# Designing an antibody Fv against a BrnT family toxin

Target, a BrnT family toxin from Alphaproteobacteria: MYVVKREFSSFDWDENKRQINVEKHGIDFLVAARALSGTHVERRSDQNGECRILAICPETDRLIAVVYTMRDEICRIISARAARKNEREKYRQLLAG

Starting Fv, with heavy (HC) and light (LC) chains each numbered sequentially: VH: EVQLQQSGAELVKPGASVKLSCTASGFDLYYRSLHWVKQRPEQGLEWIGRIGLIRGKTKYDPKFQGKATITADTSSNSAYLQLSSLTSEDTAVYYCSRSGDFNSLKYWGQGTLVTVSA VL: DIQMTQSPSSLSASLGGKVTITCKASQDLKKYLAWYQHKPGKGPRLLIHYNNRLEPGIPSRFSGSGSGRDYSFSISNLEPEDIATYYCLQNYRGYTFGGGTKLEIK

All structures and binding outcomes here are computed predictions, not laboratory measurements.

## Design 1

What happens when HC p.Arg55Asn, LC p.Tyr92Glu and LC p.Gly94Val are made together?

Result: A predicted gain. In CDR-H2, HC 55 trades a salt bridge with target Glu7 for a hydrogen bond to target Ser9. In CDR-L3, Glu92 replaces a backbone hydrogen bond to target Arg71 with a salt bridge, while Val94 loses glycine's backbone bond to target Asp72. No single replacement can take the credit. All three enter the template, the best design so far, on which each new design is built.

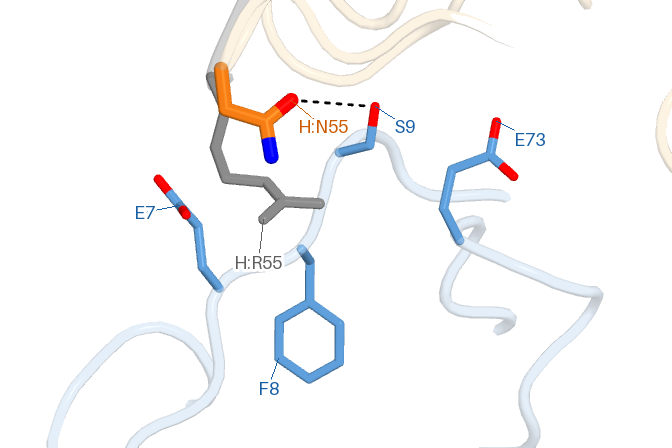
HC p.Arg55Asn near target Glu7, Phe8, Ser9 and Glu73, with the old side chain gray, the new one orange and target residues blue. Throughout, dashed lines are the polar contacts of just the one model drawn; only those that persist from model to model count as bonds in the text.

## Design 2

What does restoring tyrosine with LC p.Glu92Tyr do?

Result: Predicted binding is about the same, so Glu92 stays. The salt bridge to target Arg71 gives way to a backbone hydrogen bond, and packing persists. The charge pair appears dispensable.

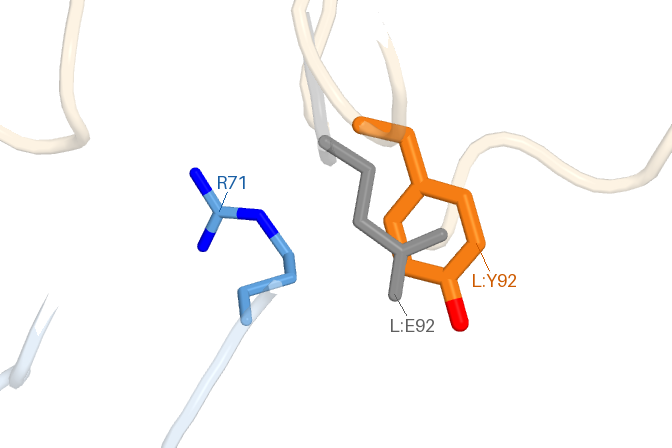
LC p.Glu92Tyr beside target Arg71.

## Design 3

How does HC p.Asn103Gly, in CDR-H3, fare?

Result: It comes out ahead in the prediction and joins the template. Both residues hydrogen-bond to target Asp12 through the backbone, which needs no side chain. LC Glu92 also switches from a salt bridge to a backbone bond with target Arg71. Glycine may let the loop settle more easily against the target.

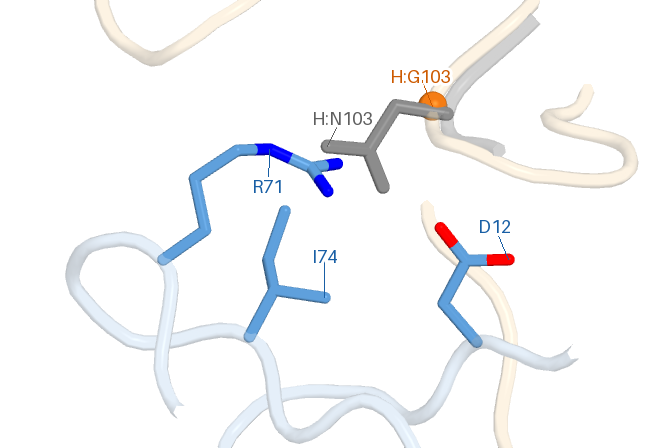
HC p.Asn103Gly with target Asp12, Arg71 and Ile74.

## Design 4

What is the effect of HC p.Tyr31Asp in CDR-H1?

Result: A large predicted loss, and Tyr31 stays. Tyrosine forms a backbone-to-backbone hydrogen bond with target Phe11 and packs against that residue and the target's helical Leu30 and Ala33. With aspartate, the Fv cannot be placed reliably. A short, charged side chain probably suits this hydrophobic patch poorly.

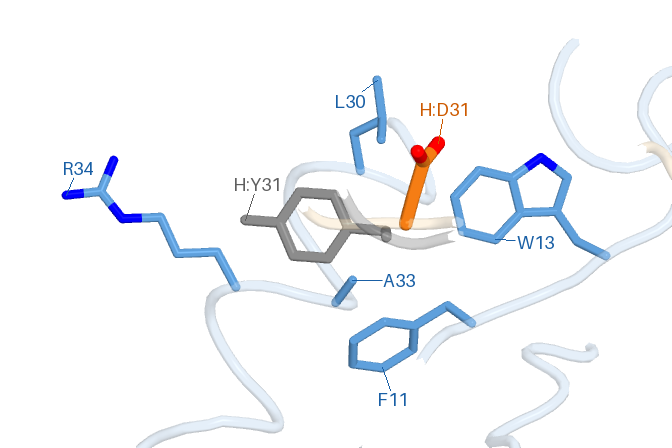
HC p.Tyr31Asp with target Phe11, Trp13, Leu30, Ala33 and Arg34.

## Design 5

How does HC p.Lys57Gln, in CDR-H2, affect binding?

Result: Predicted binding is weaker, so the template keeps Lys57. Both side chains lie against target Glu73, and the contacts show no difference. Lysine's positive charge may help near this acidic loop even without a salt bridge.

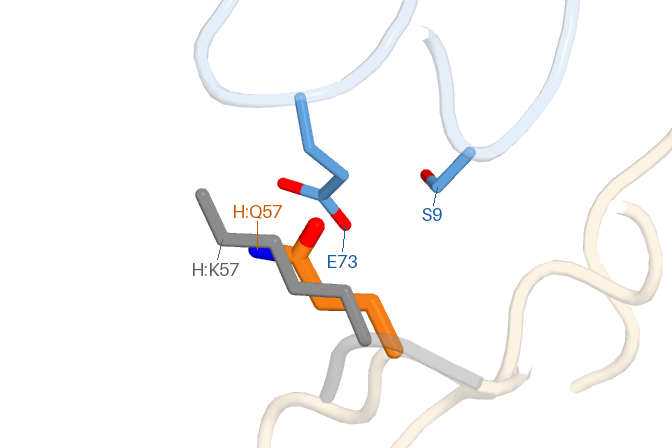
HC p.Lys57Gln near target Ser9 and Glu73.

## Design 6

What follows from combining HC p.Tyr31Ile, HC p.Gly52Lys and LC p.Arg93Met?

Result: The predicted effect is strongly negative, and none is kept. No dependable binding position emerges. Isoleucine removes the ring that rests on target Phe11, Leu30 and Ala33. Lysine adds bulk where glycine grazes target Ser9 and Ser10, and methionine cannot make arginine's salt bridge to target Asp72. Any of these could contribute.

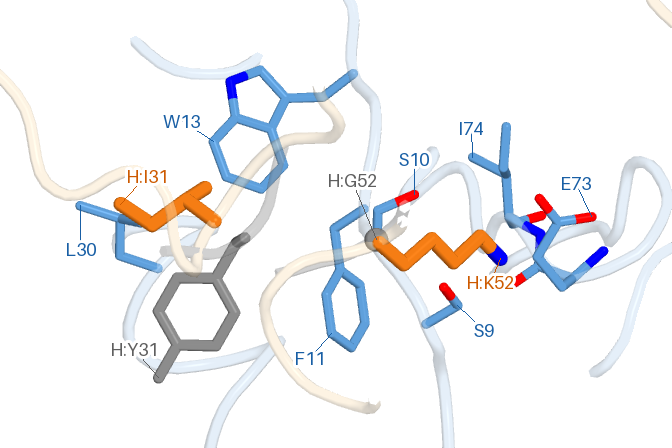
HC p.Tyr31Ile and p.Gly52Lys, laid onto the template's pose, with target Ser9, Ser10, Phe11, Trp13, Leu30, Glu73 and Ile74.

## Design 7

What does the added hydroxyl of HC p.Phe102Tyr do in CDR-H3?

Result: The prediction hardly moves, and Phe102 remains. Tyrosine keeps the backbone bond to target Asp12 and the packing on target Asp14 and Arg76, and adds a hydrogen bond to Asp14. That bond may only repay the cost of displacing water.

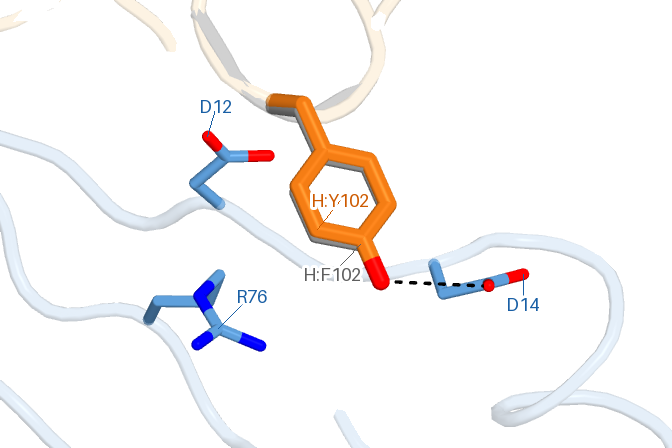
HC p.Phe102Tyr with target Asp12, Asp14 and Arg76.

## Design 8

Does HC p.Leu29Gly, in CDR-H1, matter?

Result: The predicted effect is neutral, and Leu29 stays. Neither residue contacts the target consistently. Nearby HC Tyr31 shifts some packing from target Ala33 to Trp13, with no evident consequence.

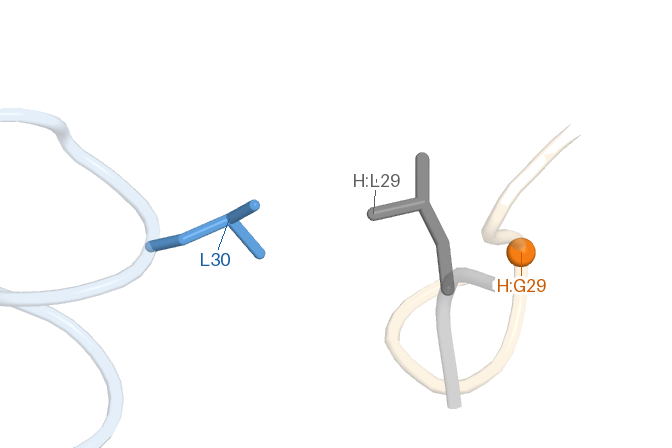
HC p.Leu29Gly near target Leu30.

## Design 9

How does the isomeric replacement HC p.Ile54Leu fare in CDR-H2?

Result: It comes out behind in the prediction and is dropped. Leucine still packs on target Ser9 and Phe11 and gains a backbone bond to Ser9, while HC Asn55 loses its hydrogen bond to that serine. Isoleucine's branching close to the backbone may fit better, though the contacts leave the cause uncertain.

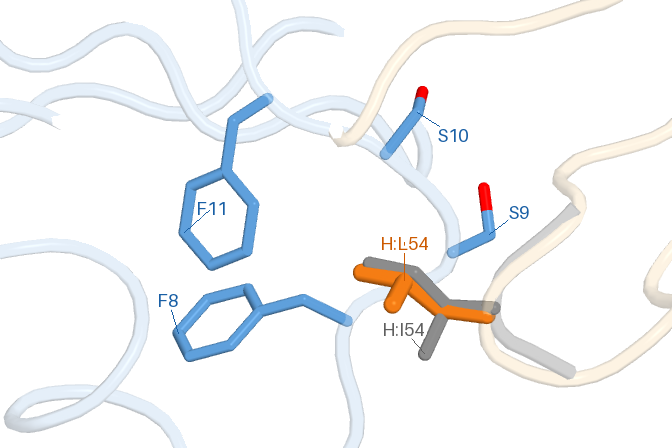
HC p.Ile54Leu with target Phe8, Ser9, Ser10 and Phe11.

## Design 10

What does HC p.Arg32Ala do in CDR-H1?

Result: It is predicted to improve binding and enters the template. Arginine's salt bridge to target Asp12 disappears, and alanine only brushes target Ser9 to Phe11. HC Asn55 loses its bond to target Ser9, but HC Leu53 gains a backbone bond there and HC Ile54 adds packing on target Phe8 and Ser10. Removing the long side chain plausibly lets CDR-H2 sit closer, outweighing the lost charge pair.

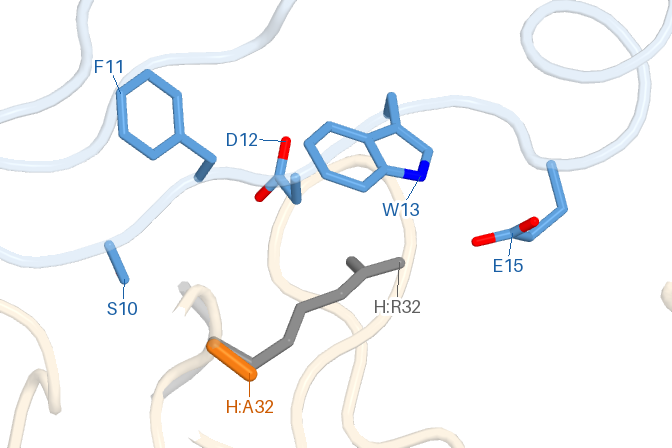
HC p.Arg32Ala with target Ser10, Phe11, Asp12, Trp13 and Glu15.

## Design 11

What if HC p.Ala32Arg, LC p.Glu92Tyr and LC p.Val94Gly restore three starting residues?

Result: A predicted loss, leaving the template unchanged. Arg32 regains its bridge to target Asp12, bonds to the target Phe11 backbone and packs on target Trp13. Tyr92 contacts target Arg71 as glutamate does. Gly94 grazes target Asp72, whose salt bridge with LC Arg93 is lost. Designs 2 and 10 make Arg32 a likelier cause than Tyr92, but Gly94 is not tested alone.

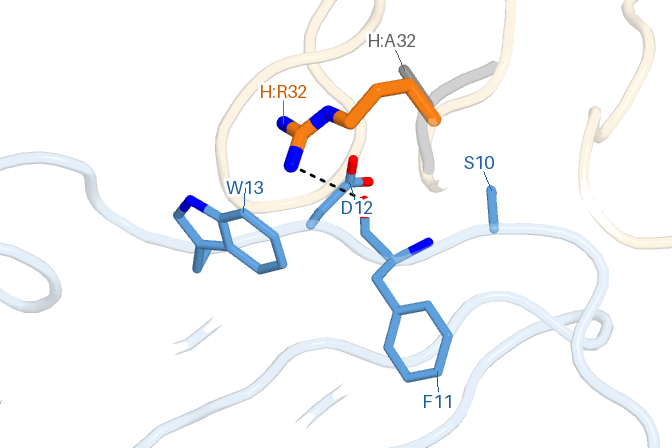
HC p.Ala32Arg with target Ser10, Phe11, Asp12 and Trp13.

## Design 12

How does HC p.Asn55His fare?

Result: It is predicted to impair binding, so Asn55 stays. In this template, asparagine hydrogen-bonds to the target Phe8 backbone and packs on target Ser9. Histidine makes only glancing contact with target Glu7 and Phe8, and neighboring HC Leu53 and Ile54 lose contacts too. The ring probably cannot reproduce the amide's bonding geometry.

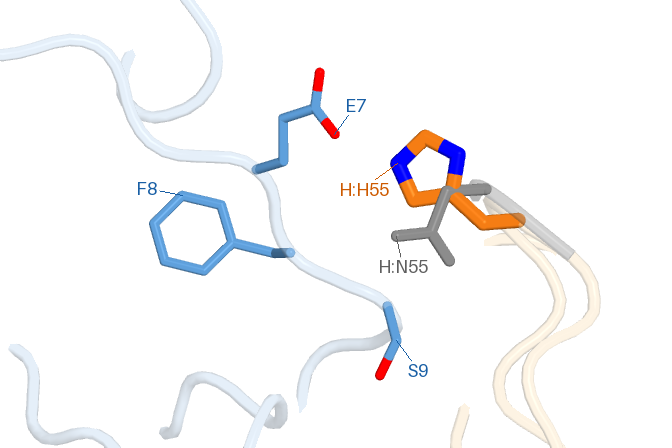
HC p.Asn55His with target Glu7, Phe8 and Ser9.

## Design 13

What does removing a hydroxyl with HC p.Tyr31Phe do?

Result: The predicted effect is negative, and Tyr31 is retained. Phenylalanine preserves the backbone bond to target Phe11 and the hydrophobic packing, and also touches target Arg34. Elsewhere, LC Arg93 loses its bridge to target Asp72. The local contacts do not explain why the hydroxyl helps.

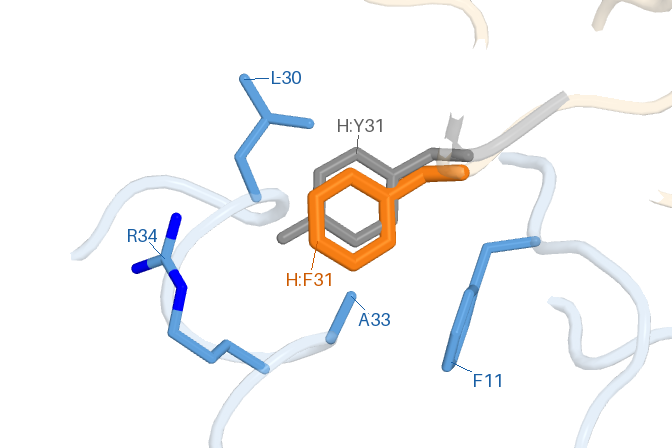
HC p.Tyr31Phe with target Phe11, Leu30, Ala33 and Arg34.

## Design 14

What is the effect of LC p.Tyr32Ile in CDR-L1?

Result: It comes out level in the prediction, and LC Tyr32 stays. Isoleucine scarcely reaches target Arg71, on which tyrosine packs, and LC Glu92 loses its hold on that arginine too. These contacts seem to contribute little.

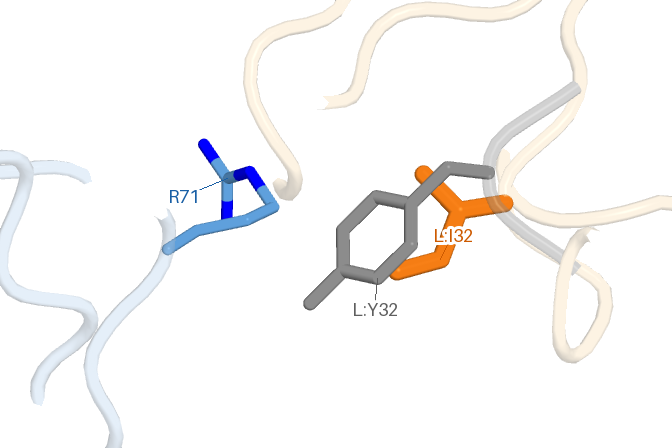
LC p.Tyr32Ile beside target Arg71.

## Design 15

How do HC p.Tyr31Phe, HC p.Ser33Asp and LC p.Glu92Tyr behave together?

Result: Predicted binding is much weaker, and all three are discarded. Phe31 packs as in Design 13, and Tyr92 makes little contact with target Arg71. In CDR-H1, Asp33 gains a hydrogen bond to target Ser10, which serine only skims, but HC Leu53 and Ile54 lose their backbone bonds to target Ser9. Aspartate may displace CDR-H2 and add to the cost of Phe31, though its share is not isolated.

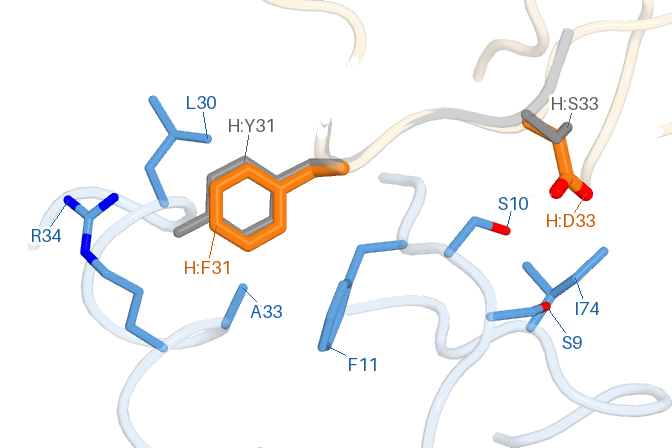
HC p.Tyr31Phe and p.Ser33Asp with target Ser9, Ser10, Phe11, Leu30, Ala33, Arg34 and Ile74.

## Design 16

What happens when HC p.Gly103Tyr places a ring in CDR-H3?

Result: The design falls behind in the prediction, so Gly103 stays. Tyrosine keeps the backbone bond to target Asp12 and adds packing on target Asp12, Arg71, Ile74 and Arg76. However, HC Asp101 loses its packing on target Trp13 and Asp14. Since glycine also outperforms asparagine, a side chain here may hinder the loop's fit.

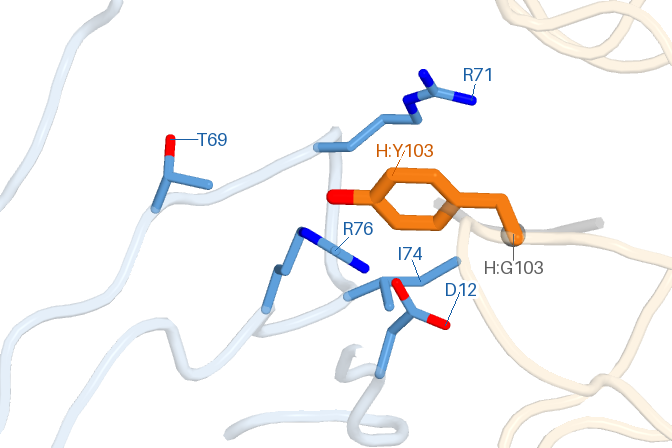
HC p.Gly103Tyr with target Asp12, Thr69, Arg71, Ile74 and Arg76.

## Design 17

How does HC p.Phe102Val compare with the template?

Result: There is no appreciable predicted change, and Phe102 remains. Valine packs on target Arg76 as phenylalanine does, so an aromatic ring appears unnecessary.

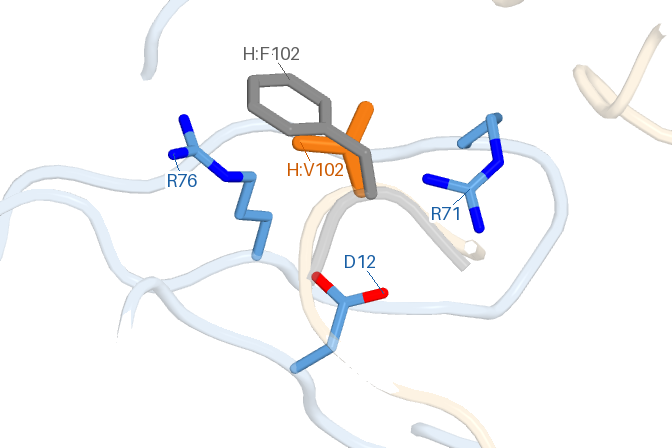
HC p.Phe102Val with target Asp12, Arg71 and Arg76.

## Design 18

What does HC p.Asn55Ala do?

Result: A predicted loss, and Asn55 is kept. Alanine still packs on target Ser9 but loses the hydrogen bond to the target Phe8 backbone. New bonds from HC Ser33 to target Ser10 and Asp12 do not compensate. With both histidine and alanine behind, asparagine's amide seems to matter more than size alone.

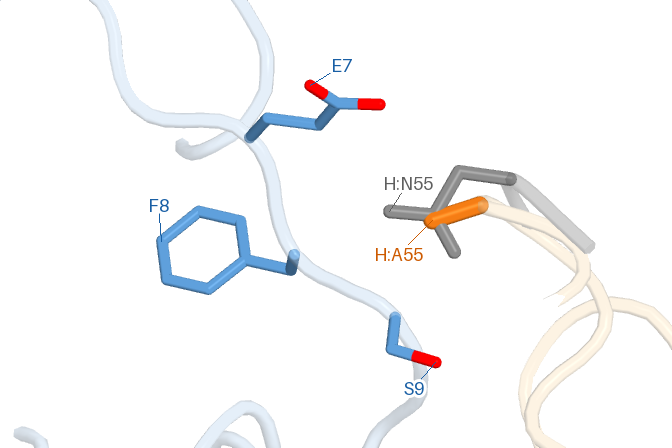
HC p.Asn55Ala with target Glu7, Phe8 and Ser9.

## The best design and what the target wants

Design 10 is the best overall, with predicted binding far stronger than at the start. It carries HC p.Arg32Ala, p.Asn103Gly and p.Arg55Asn, plus LC p.Tyr92Glu and p.Gly94Val.

Its sequence: VH: EVQLQQSGAELVKPGASVKLSCTASGFDLYYASLHWVKQRPEQGLEWIGRIGLINGKTKYDPKFQGKATITADTSSNSAYLQLSSLTSEDTAVYYCSRSGDFGSLKYWGQGTLVTVSA VL: DIQMTQSPSSLSASLGGKVTITCKASQDLKKYLAWYQHKPGKGPRLLIHYNNRLEPGIPSRFSGSGSGRDYSFSISNLEPEDIATYYCLQNERVYTFGGGTKLEIK

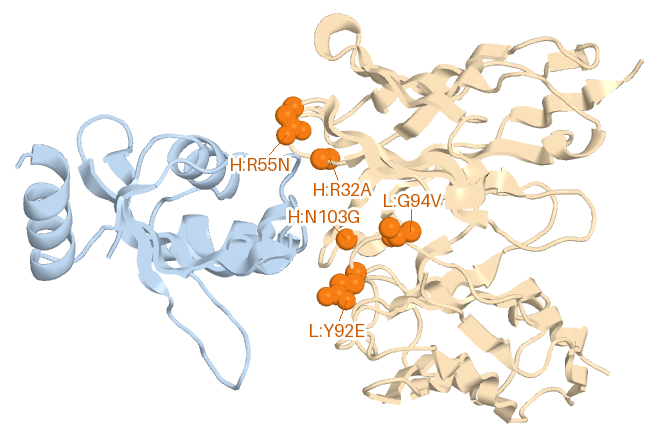
The final complex, with the target pale blue, the binder pale orange and side chains that differ from the start as orange spheres.

The predictions favor a close fit along target Phe8 to Asp12, held by backbone hydrogen bonds from HC 31, 53, 54 and 103. They favor tyrosine at HC 31 against target Phe11, Leu30 and Ala33, isoleucine at HC 54, and asparagine at HC 55 to bond with the target backbone. Small residues do best at HC 32 (alanine) and HC 103 (glycine).

Positive charge appears to suit target Asp72 and Glu73. Lysine is preferred over glutamine at HC 57, and HC Arg50, HC Lys59 and LC Arg93 form modelled salt bridges there, though none is tested alone. HC 29, HC 102, LC 32 and LC 92 tolerate the replacements tried singly.

The predictions argue against aspartate or even phenylalanine at HC 31, leucine at HC 54, histidine or alanine at HC 55, and bulk at HC 32 or 103. An added salt bridge or extra packing is not favored when it appears to disturb the fit of the neighboring loops.